Designing a minibinder against an Oncorhynchus galectin

The target was a galectin from Oncorhynchus, with this sequence: MGFPTFSLLNSCMRTIPSAFSTAEKPSRKVPFSGRIRGGMRPGKKVIVMGIVDLEPDSFDVSLTCGRGTEKEEPQPDVALKLSARFAERQFLRNSRVSGKWSEEEKSIDYFPFIPDQPFRMEIHCEHTRFRIFVDGNPLFDFFHKVKSLPSIDTVRIEGGLQITKLG

The starting design was a 68-residue minibinder: EEEFDDSSFDYEIFRRLLERYYDEVVEELRNLDGEDRAILASIKTEDEFKDFLWELIIEILRRRRERQ

Predicted starting complex, target first:
Amino acid sequence: MGFPTFSLLNSCMRTIPSAFSTAEKPSRKVPFSGRIRGGMRPGKKVIVMGIVDLEPDSFDVSLTCGRGTEKEEPQPDVALKLSARFAERQFLRNSRVSGKWSEEEKSIDYFPFIPDQPFRMEIHCEHTRFRIFVDGNPLFDFFHKVKSLPSIDTVRIEGGLQITKLG
Amino acid sequence: EEEFDDSSFDYEIFRRLLERYYDEVVEELRNLDGEDRAILASIKTEDEFKDFLWELIIEILRRRRERQ
């Protein structure tokens, strides 16, 4: 290996001794809400890297239009809501347009989330659909119900996970 | 509300995960196939290396499950 791999690995393992480490900050807190700069467009992707809680119930990752919350009137459109349900082993997806939820889609080949383990989820925006990958494996797609892709400008994450990196 | 950004890993969560799987990561790094070695050789930053290690841990765990 031309890169000094083990030296860098050991650097990643180093912590400031706890007596000196007063800058421990939590990662992005869940529930999380953040803006997608410029909104979605074909070729753009949202990456969520996290660790599932030890005893999870569910978690949601949503792409929404505008900064409004679920308690506001009118409620924001939801271009894509992904819901992982652990007891049922279901990974659900739906959209809400003008206050109306579409038909929920749930068919998957396997449930990819494992308690207390890391994952990488990618949501790829294409011209006609979102494509969802977990740990490099395509799981399903979801055809756009919100047609104005640039209006899809907010990511919301809630439930039983820790966020380690967003991209 | 924060801006969504693709910044660095949370260092404490990443460190704890790496500690948990350290021996497995070292062994896997010694036995990388040619594709992964090429990826590793192309890495320029610590954040890219952490991305690679994250993916490596996921793959290690996947293979363990398939052996059962």
């Amino acid at each position: 290996m031309g890169f000094p791999t083990f030296s860098l690995l050991n650097s990643c393992m180093r912590t400031i001794p706890s007596a000196f480490s007063t800058a421990e900050k939590p990662s992005r807190k869940v529930p999380f809400s953040g803006r997608i700069r410029g909104g979605m467009r074909p070729g753009k992707k949202v990456i969520v890297m996290g660790i599932v809680d030890l005893e999870p119930d569910s978690f949601d990752v949503s792409l929404t239009c505008g900064r409004g919350t679920e308690k506001e009137e009118p409620q924001p459109d939801v271009a894509l809501k992904l819901s992982a349900r652990f007891a049922e082993r279901q990974f659900l997806r739906n959209s809400r347009v003008s206050g109306k939820w579409s038909e929920e889609e749930k068919s998957i080949d396997y449930f990819p989330f494992i308690p207390d383990q890391p994952f990488r989820m990618e949501i790829h925006c294409e011209h006609t659909r979102f494509r969802i990958f977990v740990d490099g494996n395509p799981l399903f797609d979801f055809f756009h119900k919100v047609k104005s892709l640039p209006s899809i400008d907010t990511v919301r994450i809630e439930g039983g996970l820790q966020i380690t990196k967003l991209g | 509300e924060e801006e969504f950004d693709d910044s660095s890993f949370d260092y404490e969560i990443f460190r704890r995960l790496l500690e948990r799987y350290y021996d497995e990561v070292v062994e896997e790094l010694r036995n990388l196939d040619g594709e992964d070695r090429a990826i590793l050789a192309s890495i320029k930053t610590e954040d890219e290396f952490k991305d690679f290690l994250w993916e490596l841990i996921i793959e290690i765990l996947r293979r363990r499950r398939e052996r059962q």

Every structure and binding effect described here was predicted by computer, and none was measured.

We began with L61Q, in the binder's third helix, and predicted binding worsened sharply. Leu61 had rested against the target's Gln117 and Pro118, and with glutamine the binder could no longer be placed reliably. A polar amide is presumably a poor substitute for leucine against a proline ring.

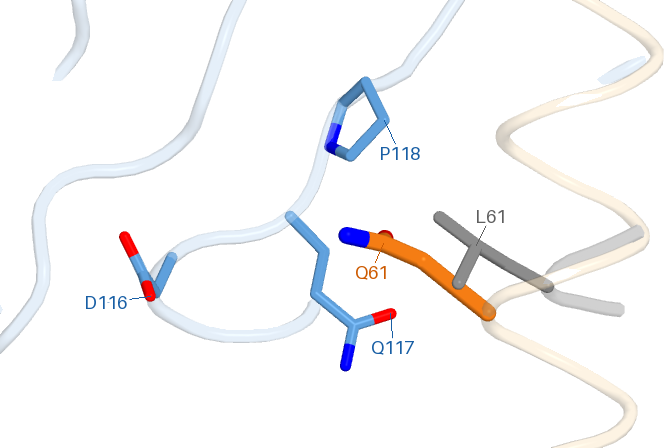
L61Q beside the target's Asp116, Gln117 and Pro118, with the old side chain in gray, the new one in orange and target residues in blue, as in all close-ups. Throughout, dashed lines are the polar contacts of just the one model drawn; some don't hold up in repeat predictions, and the text doesn't count them.

Against the target, the E1S, E12V and I13L variant was predicted to perform far worse than the running best, still the starting design. At the binder's N-terminus, Glu1 had formed salt bridges with the target's Arg67 and Arg156. In the first helix, Glu12 had no lasting contact, while Ile13 lay against the target's Ile51 and Thr164. The variant's placement was uncertain, so no single mutation could be blamed.

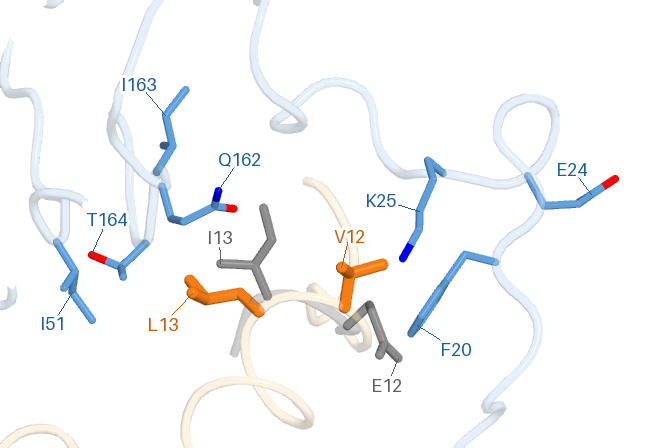
I13L and E12V, with target residues including Glu24, Ile51 and Thr164.

Per the model, R30S, F49Y and I58F together probably impaired recognition of the target severely. The binder's Arg30 had only grazed the target's Phe6. In the third helix, however, Phe49 had nestled among the target's Thr5, Leu8, Leu9 and Cys12, and Ile58 against its Pro118, Phe119 and Asp135. An added hydroxyl or a bulkier ring may have crowded these patches, but no dependable complex emerged to show it.

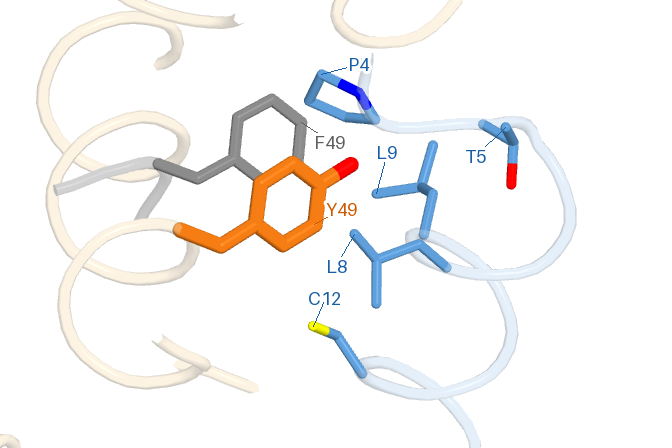
F49Y among the target's Thr5, Leu8, Leu9 and Cys12.

Computed binding with V25F fell steeply. Val25, in the binder's first helix, had touched the target's Leu9, and the variant found no convincing position on the target. Both side chains are hydrophobic, so the likely problem was too little room for the ring.

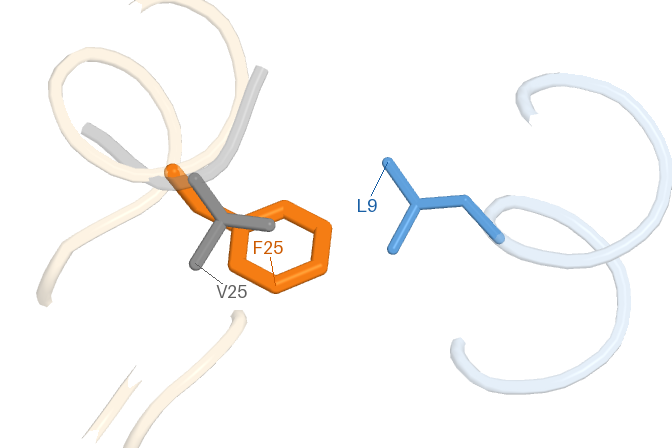
V25F near the target's Leu9, with the variant laid onto the earlier design's pose.

The design with D5S, R30Q and R65Q did worse in the prediction than the running best. The binder's Ser5 gave up a faint contact with the target's Gly167, and Gln30 still brushed the target's Phe6. In the third helix, Gln65 kept arginine's contact with the target's Ile114 and hydrogen bond to Gln117. Elsewhere, the binder's Leu40 left the target's Thr5, but such small shifts did not clearly explain the decline.

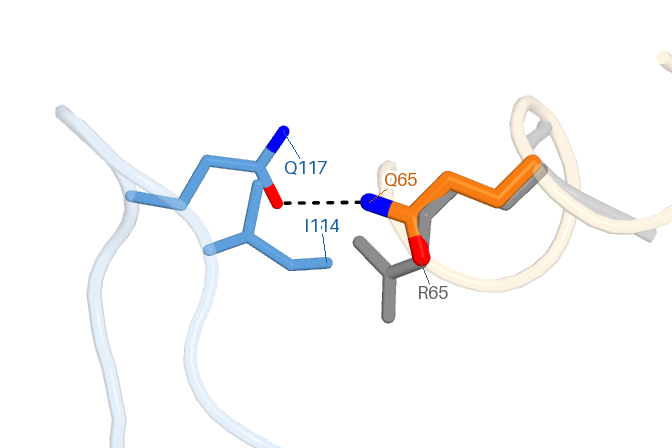
R65Q beside the target's Ile114 and Gln117.

According to the model, W54F probably enhanced recognition, and it became the running best. Trp54, in the binder's third helix, had covered the target's Met49, Gly50, Ile51, Pro118, Phe119 and Thr164, and hydrogen-bonded to the Phe119 backbone. Phenylalanine gave up that bond, along with Gly50 and Ile51, but kept the rest. Perhaps the smaller ring sat more comfortably on this largely nonpolar surface.

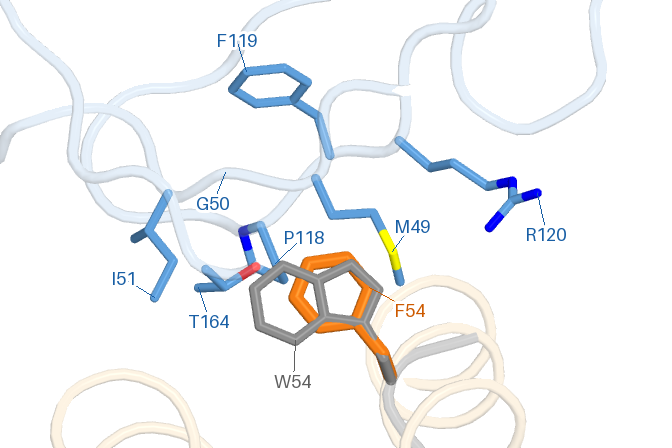
W54F against the target's Met49, Pro118, Phe119 and Thr164.

With E19Q, E46S and I58K added, predicted binding worsened. The binder's Gln19 stayed against the target's Met13, while Ser46 lost a marginal contact around the target's Leu8. Lys58 kept isoleucine's neighbors and formed a salt bridge with the target's Asp135, but the bridge from the binder's Glu55 to the target's Arg120 disappeared. Placing a charge beside a hydrophobic patch may have cost more than the new pairing returned.

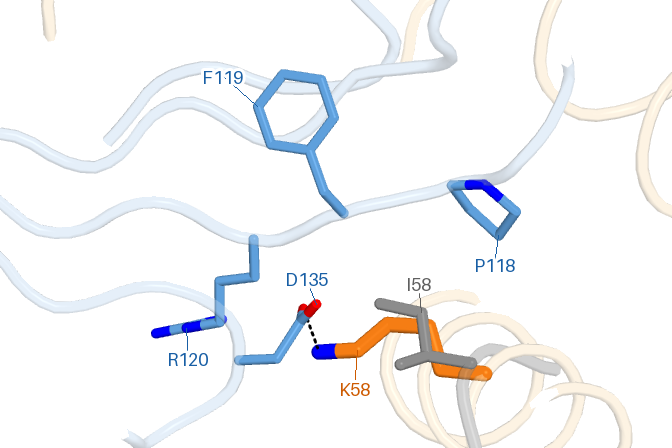
I58K near the target's Pro118, Phe119, Arg120 and Asp135.

The E2S, I13L and E55N variant was modelled as performing better than the running best, and replaced it. The binder's Ser2 dropped a slight contact with the target's Arg37, Leu13 kept the target's Gln162 but left Thr164, and Asn55 gave up the bridge to the target's Arg120. Elsewhere, the binder's Glu3 paired with the target's Lys44, and its Phe14 settled against the target's Cys12. Those gains may have helped, though no mutation could take the credit alone. I13L, earlier part of an unfavorable set, was evidently tolerable in this one.

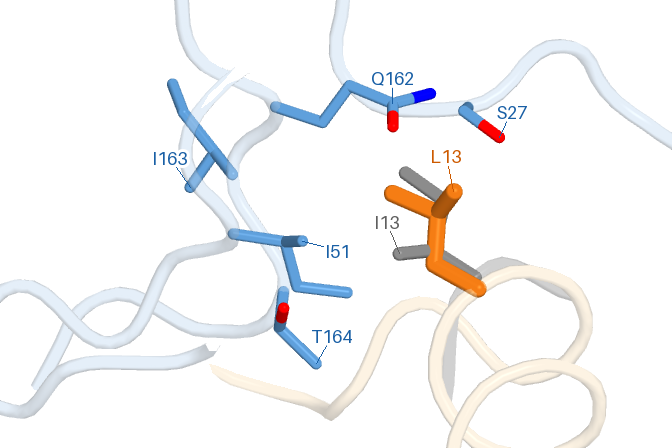
I13L beside the target's Ile51, Gln162 and Thr164.

Per the model, F9H, R20K and N55D probably left recognition intact, and the running best stayed. In the binder's N-terminal loop, His9 retained the target's Met49 and Lys165 but lost Thr164. Lys20, in the first helix, kept the salt bridge to the target's Asp116 without arginine's hydrogen bond to its backbone, and Asp55 restored a bridge to the target's Arg120. Gains and losses may have cancelled.

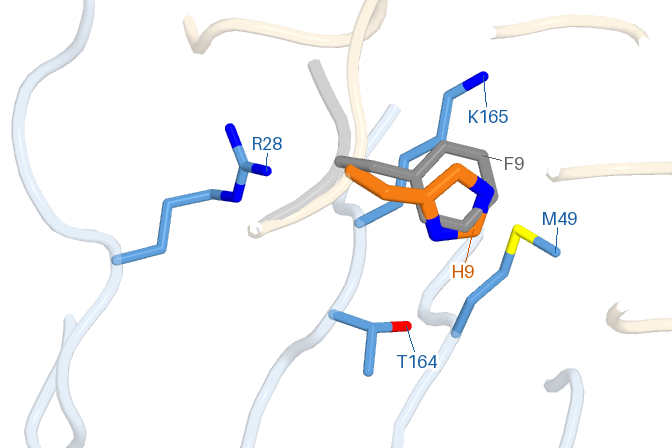
F9H near the target's Met49, Thr164 and Lys165.

Predicted binding with S7G held steady, and the mutation was not kept. Ser7, in the same loop, had only skimmed the target, whereas glycine made a backbone hydrogen bond to the target's Lys165. The loop also gained backbone bonds to the target's Arg35 while losing its links to Arg37 and Lys44. The added flexibility seemed to exchange one arrangement for an equivalent one.

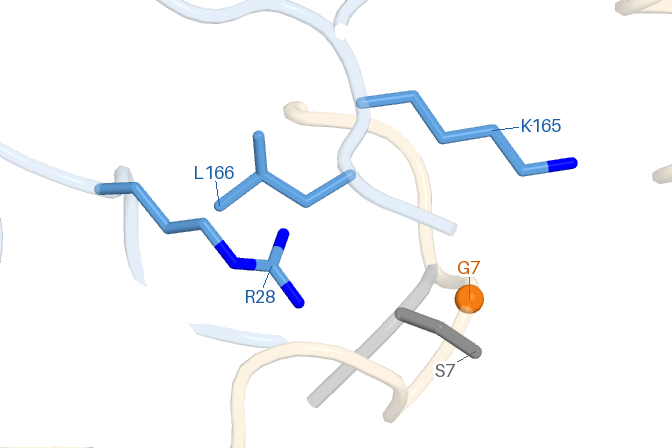
S7G near the target's Arg28, Lys165 and Leu166.

The D5E variant performed on par with the running best in the calculation, and was also set aside. The binder's Asp5 had no persistent partner, and the longer glutamate just reached the target's Arg37. Keeping the charge at so loosely engaged a loop position apparently changed little.

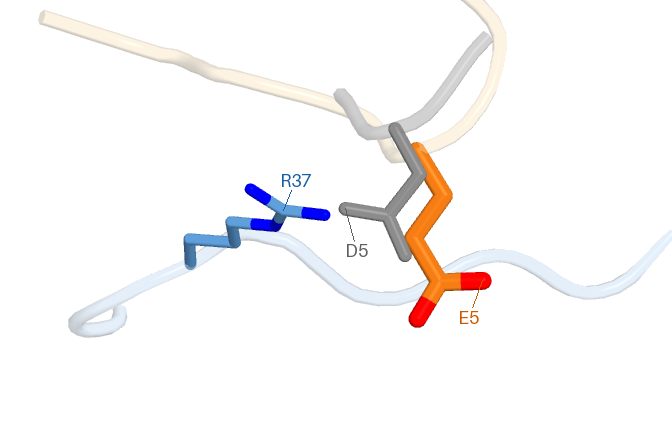
D5E near the target's Arg37.

E3A, F9Y and L40N probably left recognition unchanged, according to the model, and were not carried forward. The binder's Ala3 lost the bridge to the target's Lys44 but kept the backbone hydrogen bond to Arg37, which needs no particular side chain. Tyr9 preserved phenylalanine's contacts, and Asn40, in the second helix, hydrogen-bonded to the target's Thr5. The Lys44 bridge thus looked replaceable.

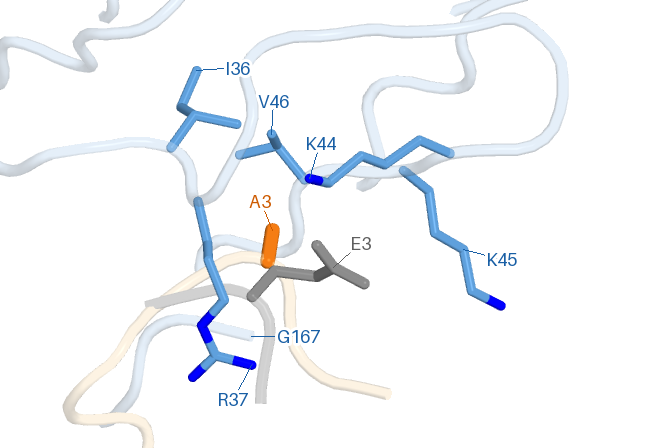
E3A near the target's Arg37, Lys44 and Lys45.

Computed binding with D10N, F49L and F54L dropped heavily. The binder's Asn10 kept its backbone bond to the target's Thr164 but lost the hydrogen bond to Ser27. Leu49 let go of the target's Thr5 and Leu9, and Leu54 retained only the target's Met49. Leucine probably covered too little of the surfaces the rings had occupied, although the three effects could not be separated.

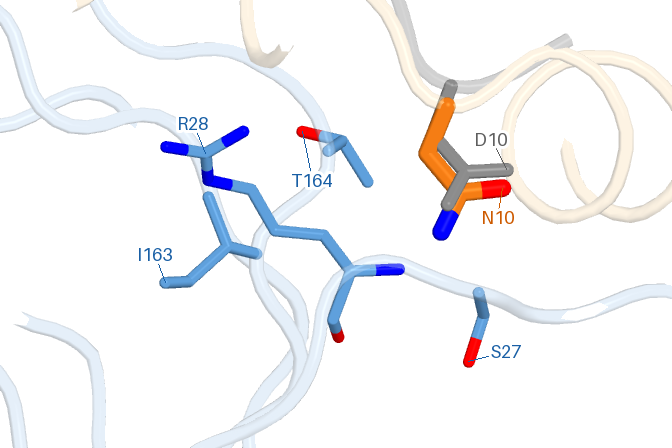
D10N near the target's Ser27, Arg28 and Thr164.

Against the target, the E12D, F49E and I58T variant was predicted to fare far worse than the running best. The binder's Asp12 came close to the like charge of the target's Glu24, while Thr58 kept isoleucine's neighbors. Glu49 lost all steady contact with the target's helix around Leu8 and Leu9, and the binder's first helix slipped from the target's Cys12 and Met13. A carboxylate facing that greasy helix was the likeliest cause, though it was not tested alone.

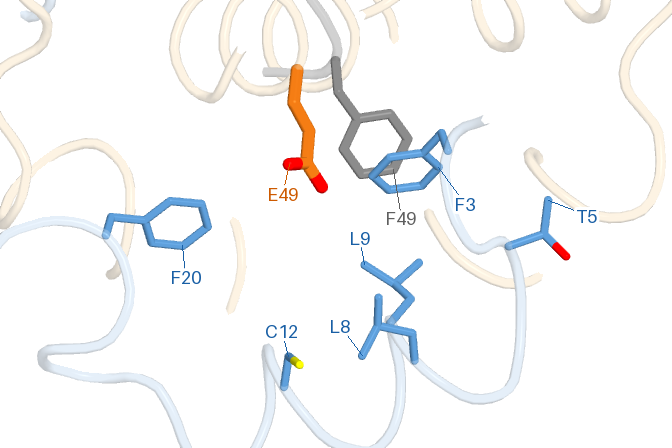
F49E near the target's Thr5, Leu8, Leu9 and Cys12.

Per the model, L17F probably impaired recognition. Leu17, in the binder's first helix, had rested on the target's Ile51 and Pro118, and phenylalanine kept both while adding Gln117. The binder's Leu13 gained the target's Thr164 as its Phe9 lost it, suggesting that the larger ring displaced its neighbors.

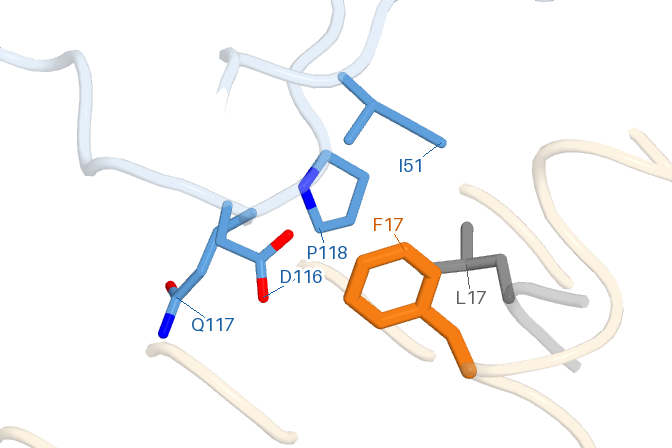
L17F against the target's Ile51, Gln117 and Pro118.

Predicted binding with F54E worsened greatly. The binder's Glu54 still touched the target's Met49 and made a hydrogen bond to Thr164, but abandoned Pro118 and Phe119. The binder's Phe9 also came away from the target's Met49 and Thr164. A hydrogen bond apparently could not pay for replacing a ring with a charge on this hydrophobic surface.

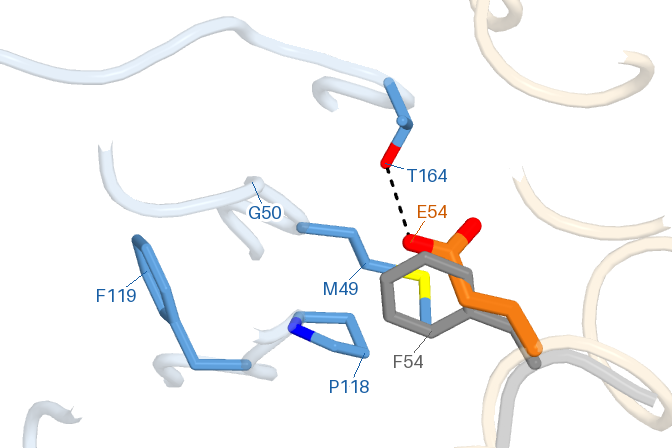
F54E near the target's Met49, Pro118, Phe119 and Thr164.

The E3N, Y11E and R20K variant was computed to perform better than the running best, and took its place. The binder's Asn3 kept the backbone bond to the target's Arg37 and traded the Lys44 bridge for a hydrogen bond to the Lys45 backbone and contact with Gly167. Neither tyrosine nor glutamate at binder position 11 held a steady contact, and Lys20 still paired with the target's Asp116. The binder's Asp47 also gained a bridge to the target's Lys165. Since that bridge and R20K had both appeared in a neutral design, Asn3 was a plausible contributor, but it was never isolated.

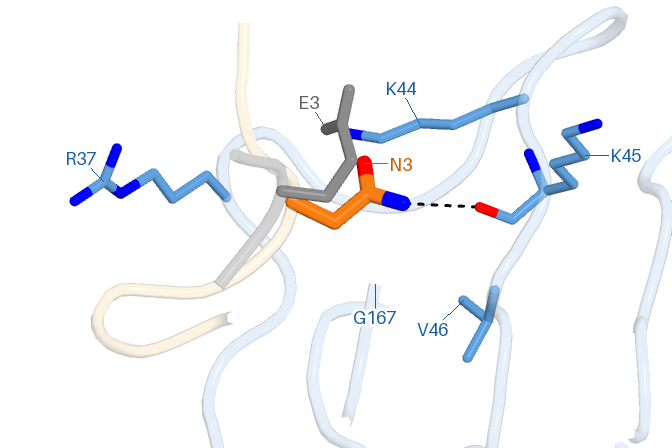
E3N near the target's Arg37, Lys44, Lys45 and Gly167.

That design was the best overall, with a confidently modelled interface and far better predicted binding than the start. It carried E2S, E3N, Y11E, I13L, R20K, W54F and E55N: ESNFDDSSFDEELFRRLLEKYYDEVVEELRNLDGEDRAILASIKTEDEFKDFLFNLIIEILRRRRERQ

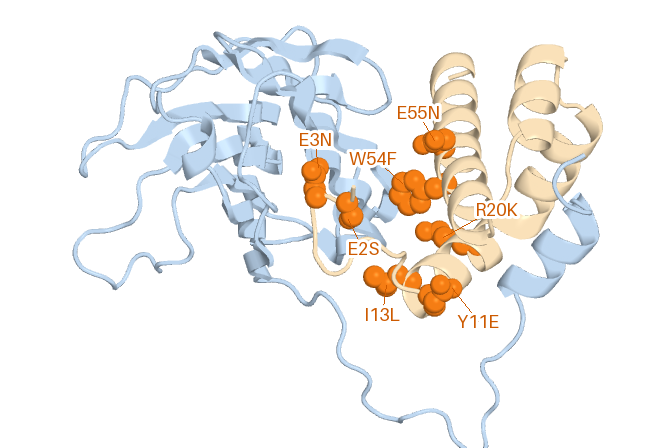
The whole final complex, with the target in pale blue, the binder in pale orange and the side chains that differ from the start as orange spheres.

So what did this target want from a binder? The predictions favored well-sized hydrophobic side chains on two surfaces. On the target's surface around Met49, Ile51, Pro118 and Phe119, they favored phenylalanine at binder position 54, leucine at 17 and 61, and, less certainly, isoleucine at 58. On the target's helix from Thr5 to Met13, they favored keeping the binder's Phe49, accompanied by Leu18, Tyr22 and Leu53, with a small valine nearby at 25.

The binder's N-terminal loop added hydrophobic contacts through Phe4 and a ring at position 9, plus backbone bonds from Asn3 and Asp10 to the target's Arg37 and Thr164. The binder's Lys20 complemented the target's Asp116, and its Asp47 and Asp51 the target's Lys165, although gaining a salt bridge was no guarantee of improvement. Above all, the predictions argued against polar or charged side chains on the hydrophobic patches, and against bulky rings at binder positions 17 and 25.